The target was the Holliday junction resolvase of Pseudoalteromonas sp.

Target sequence: MKNGRNKGNSYERKLAKEFREMGFSDCKTSRYESKMLDDMKVDLTNTGFFNIQAKAVERLSPTYHEIIKSMPKDSNYNVIFHKKNHKGEVVVMSKDDFYEIVEMLINLDILKTK

Starting antibody Fv, numbered sequentially along each chain: VH: EVQLQQSGPVLVKPGASVKISCKASGYSHIGPIAHWVRQSNGKSLEWIGRINLWLGSTSYKHNFKDKASLTVDKSSSTAYMELHSLTSEDSAVYYCARAFGGYWGQGTTLTVSS VL: QAVVTQESALTTSPGETVTLTCRSSTGDIGEGTLVNWVQEKPDHLFTGLIAGTSNRLPGVPARFSGSLIGDKAALTITGAQTEDEAIYFCALWYQRRWVFGGGTKLTVL

Backbone model:
Amino acid sequence: MKNGRNKGNSYERKLAKEFREMGFSDCKTSRYESKMLDDMKVDLTNTGFFNIQAKAVERLSPTYHEIIKSMPKDSNYNVIFHKKNHKGEVVVMSKDDFYEIVEMLINLDILKTK
Amino acid sequence: EVQLQQSGPVLVKPGASVKISCKASGYSHIGPIAHWVRQSNGKSLEWIGRINLWLGSTSYKHNFKDKASLTVDKSSSTAYMELHSLTSEDSAVYYCARAFGGYWGQGTTLTVSS
Amino acid sequence: QAVVTQESALTTSPGETVTLTCRSSTGDIGEGTLVNWVQEKPDHLFTGLIAGTSNRLPGVPARFSGSLIGDKAALTITGAQTEDEAIYFCALWYQRRWVFGGGTKLTVL
Repeated sequence: MKNGRNKGNSYERKLAKEFREMGFSDCKTSRYESKMLDDMKVDLTNTGFFNIQAKAVERLSPTYHEIIKSMPKDSNYNVIFHKKNHKGEVVVMSKDDFYEIVEMLINLDILKTK
Repeated sequence: EVQLQQSGPVLVKPGASVKISCKASGYSHIGPIAHWVRQSNGKSLEWIGRINLWLGSTSYKHNFKDKASLTVDKSSSTAYMELHSLTSEDSAVYYCARAFGGYWGQGTTLTVSS
Repeated sequence: QAVVTQESALTTSPGETVTLTCRSSTGDIGEGTLVNWVQEKPDHLFTGLIAGTSNRLPGVPARFSGSLIGDKAALTITGAQTEDEAIYFCALWYQRRWVFGGGTKLTVL
């Protein structure tokens, strides 16, 4: 169905705009930039140390684990933005990457444990 | 007070493998990430890689991924680094570091001599 | 490939204020990068001093402070003591790796 593809493209553009509003001024969708970037299984460009896939679907196929495994093996944190109609949006990342970020925040005295 | 205890100095011949241990003692909420660093010729420090001691997941600097293997014994919370196919260029002091570099082990001197 | 540059040696006297600097080839420090400071005393005794540019770690004397000065990270010792004679490394957290400077030997006379 054409509506599924258009929904995914629209979600990518929305996320790119949100990242630009946070200060990532050059953030764009990978499809907008080039086919090569789009083929790297990363949907946004210029998002700091995050690699982002965007999913606007009611049921994922492949699974979160399969998506994370397919993303680049580089120095960035791989994350999935997943939106379901009327059910909200979630961000999914590996447990290891999440714990690294938490440990950093604790030792930078940003996140208090007491 | 947190202390990181490393295994003692090692003298081996070229081609050997060695395994260095690192264990935290004392009360600590220092998080799961252990980093490994070496100091060659008493001067330069070089990051080797890191391991999540709770999950066993690893990441390596590219030039060490065939040289070093990071593991954990989860029952004792002991981090291990195994170094393979040793040459005289691997002679150095090897350190573990925890809490985003806040705590360092006493170092393990490795001497590779023919 | 990131290169981190520090002064090779500095000399100070007890009671003086001394500043060590750390410069990165990846651009101005503080532009999306974090810098730690580590002290090495004799017999390979490494102690973390500063995390994330300015956060003084628990147990570190208040005379140690981290900051940005221009395009560099800085470690300032206000009222240096003879026991502060050591080698000081800055470590850049860059692309989820630590990149170390060559270290500054601080002599306190």

All structures and binding outcomes were computed rather than measured.

## Variant 1

Consider arginine in place of heavy Pro32 and tyrosine in place of heavy Trp54. Relative to the starting design, predicted affinity was greatly lowered. Pro32 had grazed target Tyr99 and Glu103, and Trp54 had packed against that tyrosine. A smaller ring may have covered it less well, but no reliable complex emerged to show this.

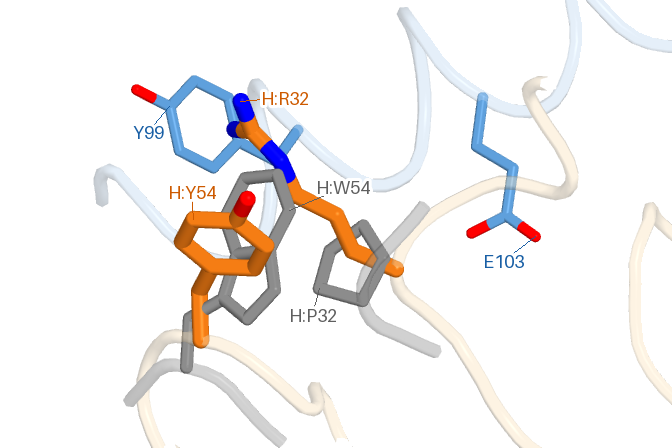
Arginine at heavy 32 and tyrosine at heavy 54 near target Tyr99 and Glu103, with old side chains gray, new ones orange and target residues blue. In every panel, a dashed line is a polar contact in that particular model; the text goes by what most predictions agree on, which may be fewer bonds.

## Variant 2

With tyrosine in place of heavy Ala99 and threonine in place of light Arg96, modelled binding was far weaker than in the current lead, still the starting design. Ala99 had made only marginal contact, whereas Arg96 had formed salt bridges with target Asp97 and Glu100 and engaged target Ser75, Asn76 and Tyr77. The new pose was uncertain, but a short, neutral threonine could not have supplied those bridges.

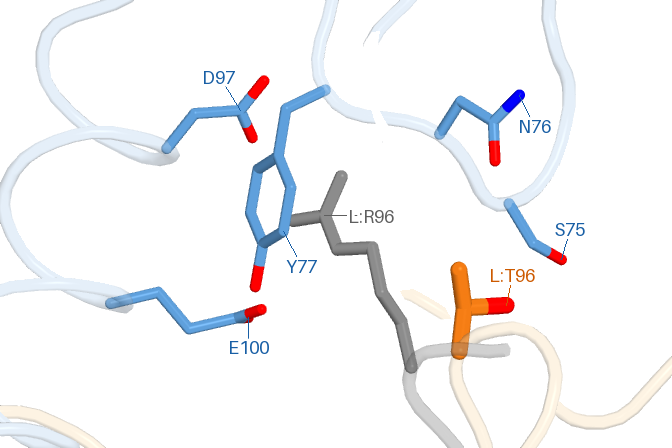
Threonine at light 96, overlaid on the earlier pose, with target Ser75, Asn76, Tyr77, Asp97 and Glu100.

## Variant 3

In terms of predicted binding, alanine in place of heavy Ser57 and tyrosines in place of heavy Phe100 and light Trp93 made the binder far inferior to the current lead. Ser57 had hydrogen-bonded to target Asp96, and both original rings had rested on target Met104. Without a dependable model, the effects could not be separated.

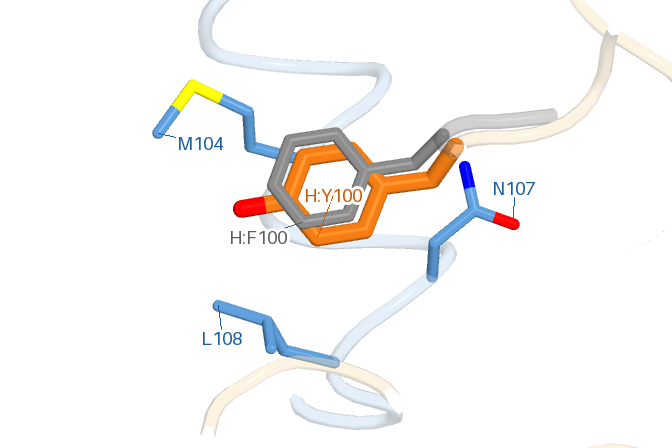
Tyrosine at heavy 100 with target Met104, Asn107 and Leu108.

## Variant 4

Given asparagine in place of heavy Leu55 and leucine in place of heavy Ser57, the binder was expected to bind much worse. Leu55 had lain against target Lys95 and Asp96, the latter also Ser57's hydrogen-bond partner. Losing nonpolar surface at heavy 55 or adding bulk at heavy 57 may have contributed, although the complex was unresolved.

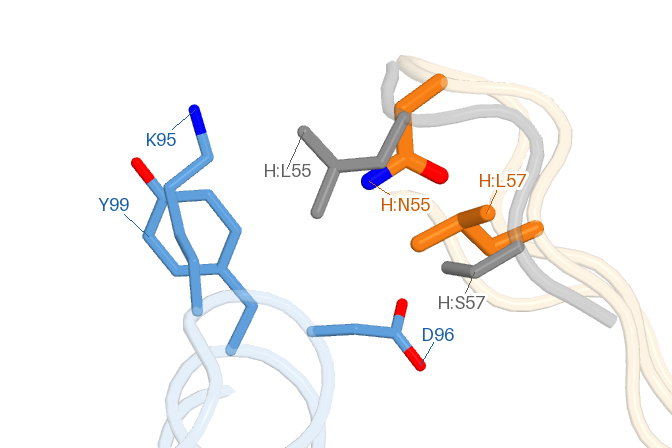
Asparagine at heavy 55 and leucine at heavy 57 with target Lys95, Asp96 and Tyr99.

## Variant 5

When the binder carried threonine in place of heavy Ile33, histidine in place of light Leu34 and alanine in place of light Leu57, its computed affinity fell sharply. The original residues had met target Glu103, Leu108 and, faintly, Asn107, respectively. No convincing pose remained, possibly because hydrophobic packing residues had become more polar.

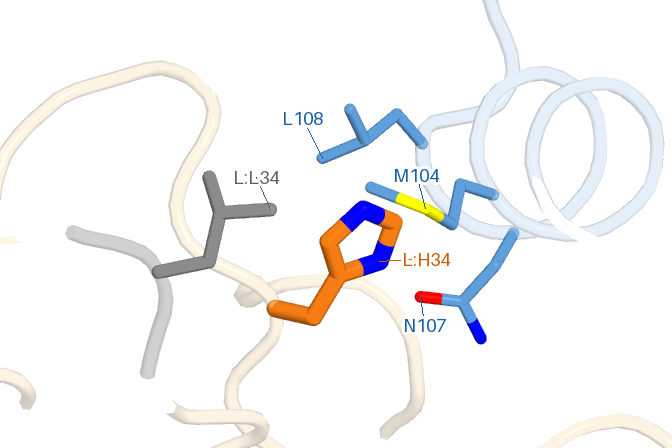
Histidine at light 34 with target Met104, Asn107 and Leu108.

## Variant 6

Consider arginine in place of heavy Ile33 and leucine in place of heavy Phe100. Predicted affinity dropped far below that of the current lead. Ile33 had held target Glu103 through packing and a backbone hydrogen bond, while Phe100 had covered target Met104 and Asn107. Despite the added positive charge near a glutamate, the binder could not be placed reliably.

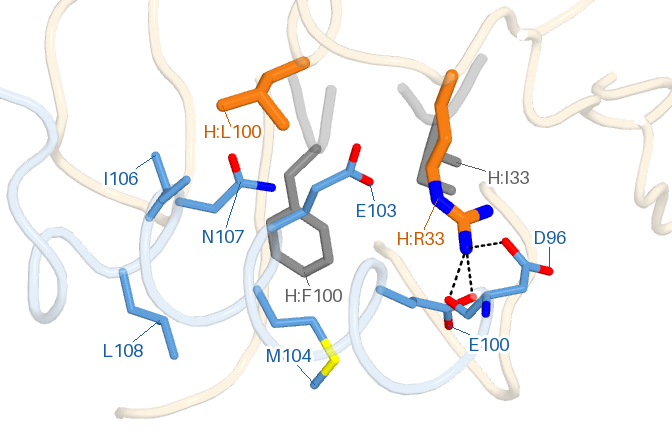
Arginine at heavy 33 and leucine at heavy 100 with target residues including Glu100, Glu103, Met104 and Asn107.

## Variant 7

With alanine in place of heavy Ile30 and valine in place of heavy Leu55, modelled binding was about as strong as in the current lead, which was retained. Heavy 30 still only grazed target Glu103, and Val55 reached target Lys95 but no longer Asp96. Heavy Ser57 lost its hydrogen bond and light Trp93 left target Met104, perhaps offset by extra packing from heavy Ile33 and light Leu34.

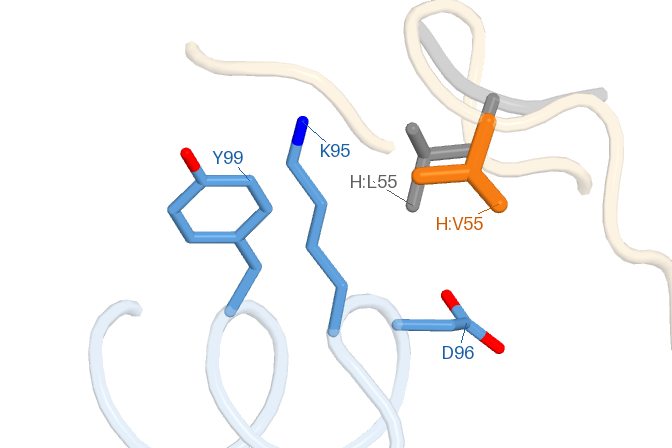
Valine at heavy 55 with target Lys95, Asp96 and Tyr99.

## Variant 8

For predicted binding, phenylalanine in place of heavy Ile33, alanine in place of heavy Leu55 and valine in place of light Leu34 made the binder inferior to the current lead. Phe33 spread across target Asp96, Tyr99, Glu100 and Glu103, and Val34 kept target Leu108, but Ala55 made no lasting contact. Hydrogen bonds from heavy 33, light Asn55 and light Gln95 also disappeared. The losses apparently outweighed the ring's broader packing.

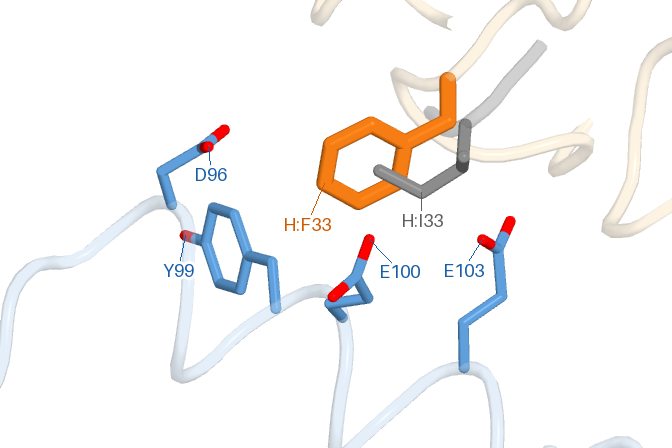
Phenylalanine at heavy 33 with target Asp96, Tyr99, Glu100 and Glu103.

## Variant 9

Given aspartate in place of heavy Leu55, valine in place of light Ala51 and tryptophan in place of light Arg96, the binder was predicted to bind far worse. Ala51 had been peripheral, but Leu55 had packed on target Asp96, and Arg96 had paired with target Asp97 and Glu100. No trustworthy pose resulted, plausibly because the binder had become more negative opposite an acidic surface.

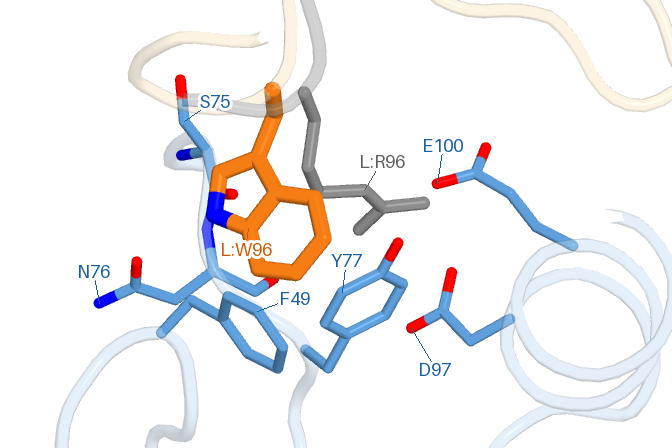
Tryptophan at light 96, overlaid on the earlier pose, with target residues including Tyr77, Asp97 and Glu100.

## Variant 10

When the binder carried proline in place of heavy Gly31, tyrosine in place of heavy Phe100 and leucine in place of light Ala51, its computed affinity fell. Pro31 and Leu51 now packed against target Glu103 and Asn107, respectively, and Tyr100 hydrogen-bonded to the backbone of target Glu100. Heavy Asn52 lost its hydrogen bond to target Asp96, but the contacts otherwise did not explain the decline.

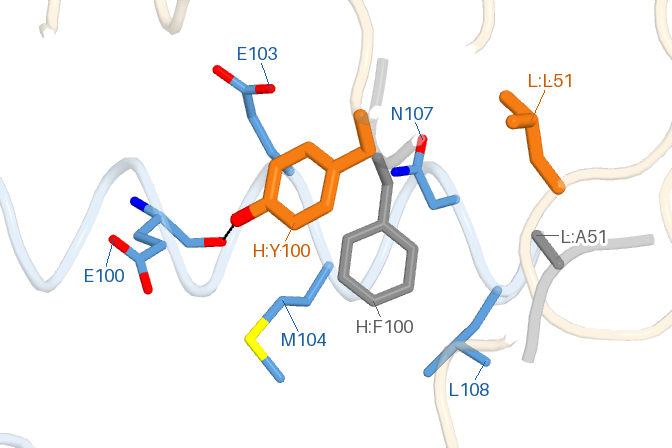
Tyrosine at heavy 100 and leucine at light 51 with target Glu100, Glu103, Met104, Asn107 and Leu108.

## Variant 11

Consider threonine in place of heavy Ala99, isoleucine in place of light Trp93 and serine in place of light Arg96. Relative to the current lead, predicted affinity was much reduced. The pose was indeterminate, but losing both Trp93's ring over target Glu100 and Met104 and Arg96's salt bridges offered a likely explanation.

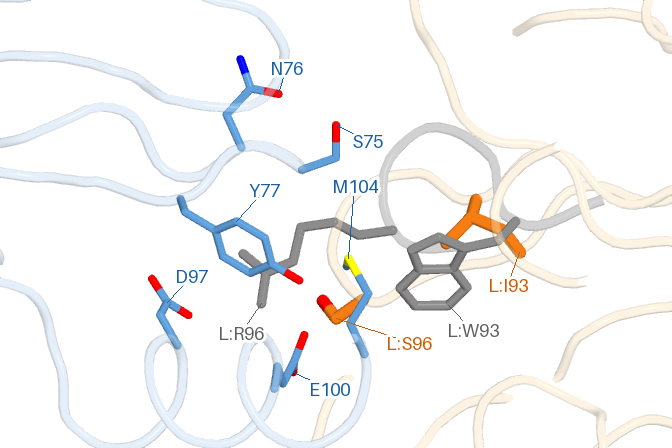
Serine at light 96 and isoleucine at light 93 with target residues including Asp97, Glu100 and Met104.

## Variant 12

With arginine in place of heavy Asn52 and histidine in place of heavy Ser57, modelled binding was far weaker than in the current lead. Both original residues had hydrogen-bonded to target Asp96. Their larger replacements may have crowded this site, although no settled pose was available to confirm it.

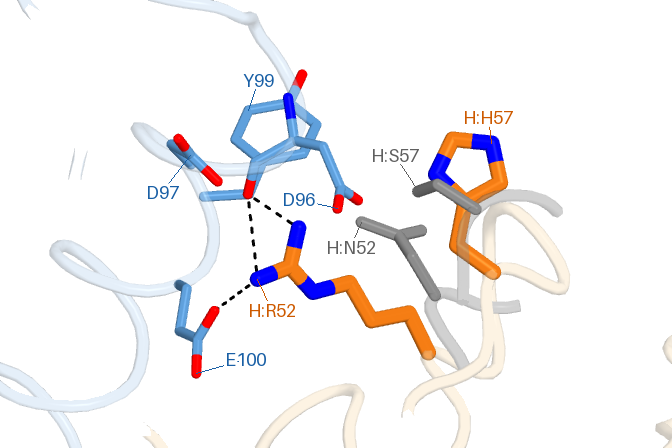
Arginine at heavy 52 and histidine at heavy 57 with target Asp96, Asp97, Tyr99 and Glu100.

## Variant 13

In terms of predicted binding, phenylalanine in place of heavy Ile33 and lysine in place of light Gln95 made the binder superior to the current lead, and both mutations were carried forward. Phe33 traded contact with target Glu103 for packing on target Tyr99 and Glu100, while light Lys95 merely brushed target Ser75. Heavy Phe100 shifted from target Met104 to Glu103, and light Leu34 gained target Met104 and Asn107. Hydrogen bonds were lost at both mutated positions and light Asn55, suggesting that the gain came from packing.

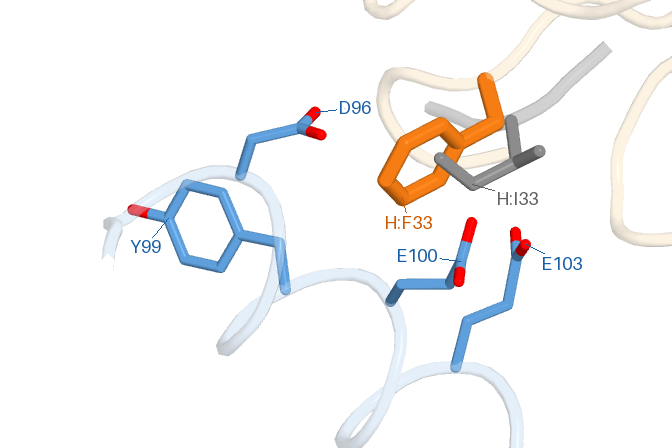
Phenylalanine at heavy 33 with target Asp96, Tyr99, Glu100 and Glu103.

## Variant 14

Given glutamine in place of heavy His29, valine in place of heavy Ser57 and arginine in place of light Asn55, the binder was expected to bind better than variant 13, and it became the current lead. Where Asn55 had made only glancing contacts, the longer Arg55 hydrogen-bonded to target Asn107 and lay against the acidic target Asp109. Gln29 only grazed target Lys114. Val57 still packed on target Asp96, so the serine's hydrogen bond appeared dispensable here.

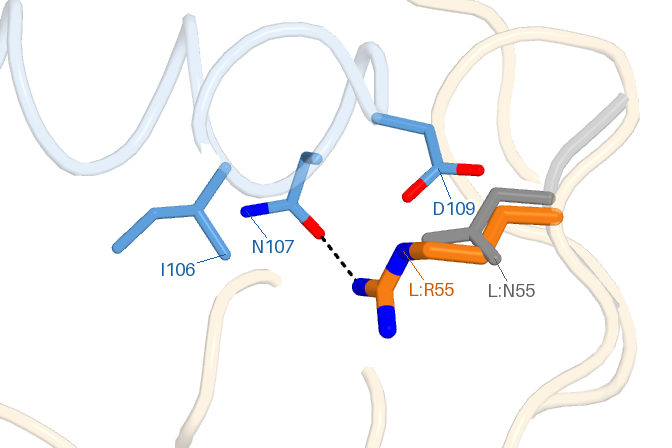
Arginine at light 55 with target Ile106, Asn107 and Asp109.

## Variant 15

When the binder carried arginine in place of heavy Ala99 and leucine in place of heavy Gly101, its computed affinity rose above that of variant 14, and both mutations were kept. Ala99 had scarcely reached target Glu103, whereas Arg99 formed a salt bridge with it, and heavy Phe33 now packed there too. Light Asn36 took over from light Arg55 in hydrogen-bonding to target Asn107. The charge pair plausibly helped, although Leu101, which made no stable target contact, could have acted indirectly.

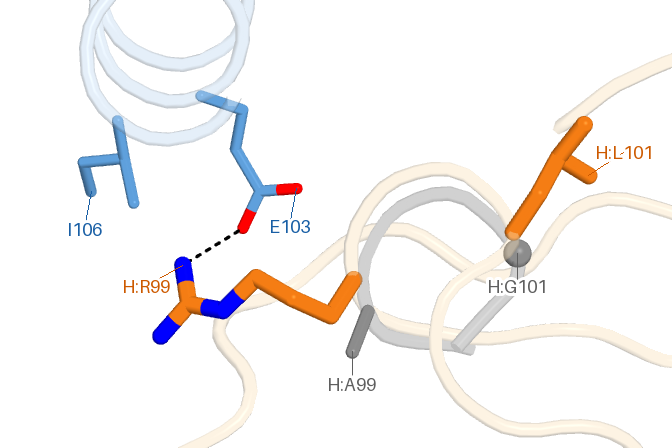
Arginine at heavy 99 and leucine at heavy 101 with target Glu103 and Ile106.

## Variant 16

Consider arginine in place of heavy Pro32, serine in place of light Asn36 and valine in place of light Trp93. Relative to variant 15, predicted affinity was greatly lowered. Pro32 had been marginal, but Asn36 had hydrogen-bonded to target Asn107 and Trp93 had covered target Glu100 and Met104. The shorter light-chain residues may have fallen short of these partners, though no credible pose was obtained.

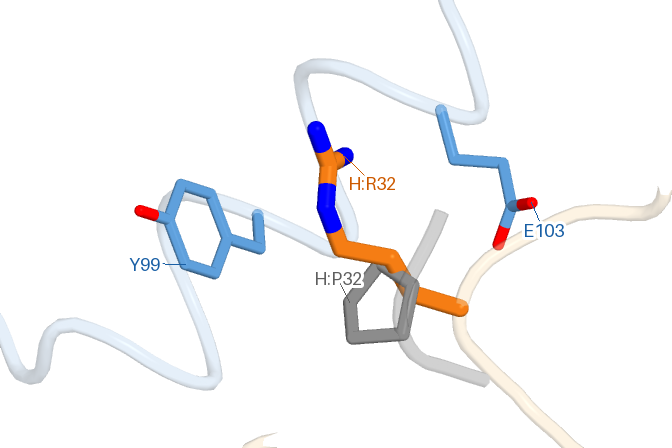
Arginine at heavy 32 with target Tyr99 and Glu103.

## Resulting design

Variant 15 was the best overall, with a confidently modelled interface and far better predicted binding than the starting design.

Final sequence: VH: EVQLQQSGPVLVKPGASVKISCKASGYSQIGPFAHWVRQSNGKSLEWIGRINLWLGVTSYKHNFKDKASLTVDKSSSTAYMELHSLTSEDSAVYYCARRFLGYWGQGTTLTVSS VL: QAVVTQESALTTSPGETVTLTCRSSTGDIGEGTLVNWVQEKPDHLFTGLIAGTSRRLPGVPARFSGSLIGDKAALTITGAQTEDEAIYFCALWYKRRWVFGGGTKLTVL

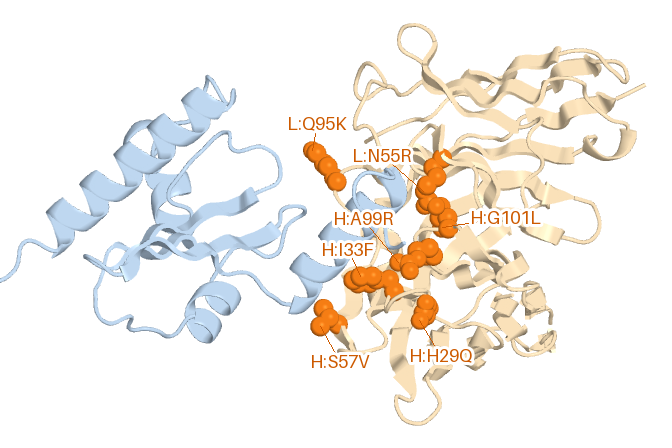
The whole final complex, with the target pale blue, the binder pale orange and side chains that differ from the start as orange spheres.

The predictions favored well-placed arginines against the target's acidic helix: heavy Arg50 for target Asp96 and Glu100, light Arg96 for target Asp97 and Glu100, and heavy Arg99 for target Glu103. Aromatic rings at heavy 33, 54 and 100 and light 93 covered the target helix from Tyr99 to Asn107. Aliphatic residues suited its ends, with heavy 55 and 57 at target Lys95 and Asp96, and light 34 around target Leu108. Asparagines at heavy 52 and light 36 supplied hydrogen bonds to target Asp96 and Asn107, respectively. The light Gly52 backbone also bonded to that of target Asn107, and light Arg55 reached target Asp109.

The predictions disfavored variants that replaced light Arg96, light Trp93 or heavy Phe100, made heavy 55 polar or very small, or put leucine or histidine at heavy 57. Positive charge alone was insufficient, since variants with arginine at heavy 32, 33 or 52 all fared far worse. Because mutations always came in groups, each of these preferences remained an inference.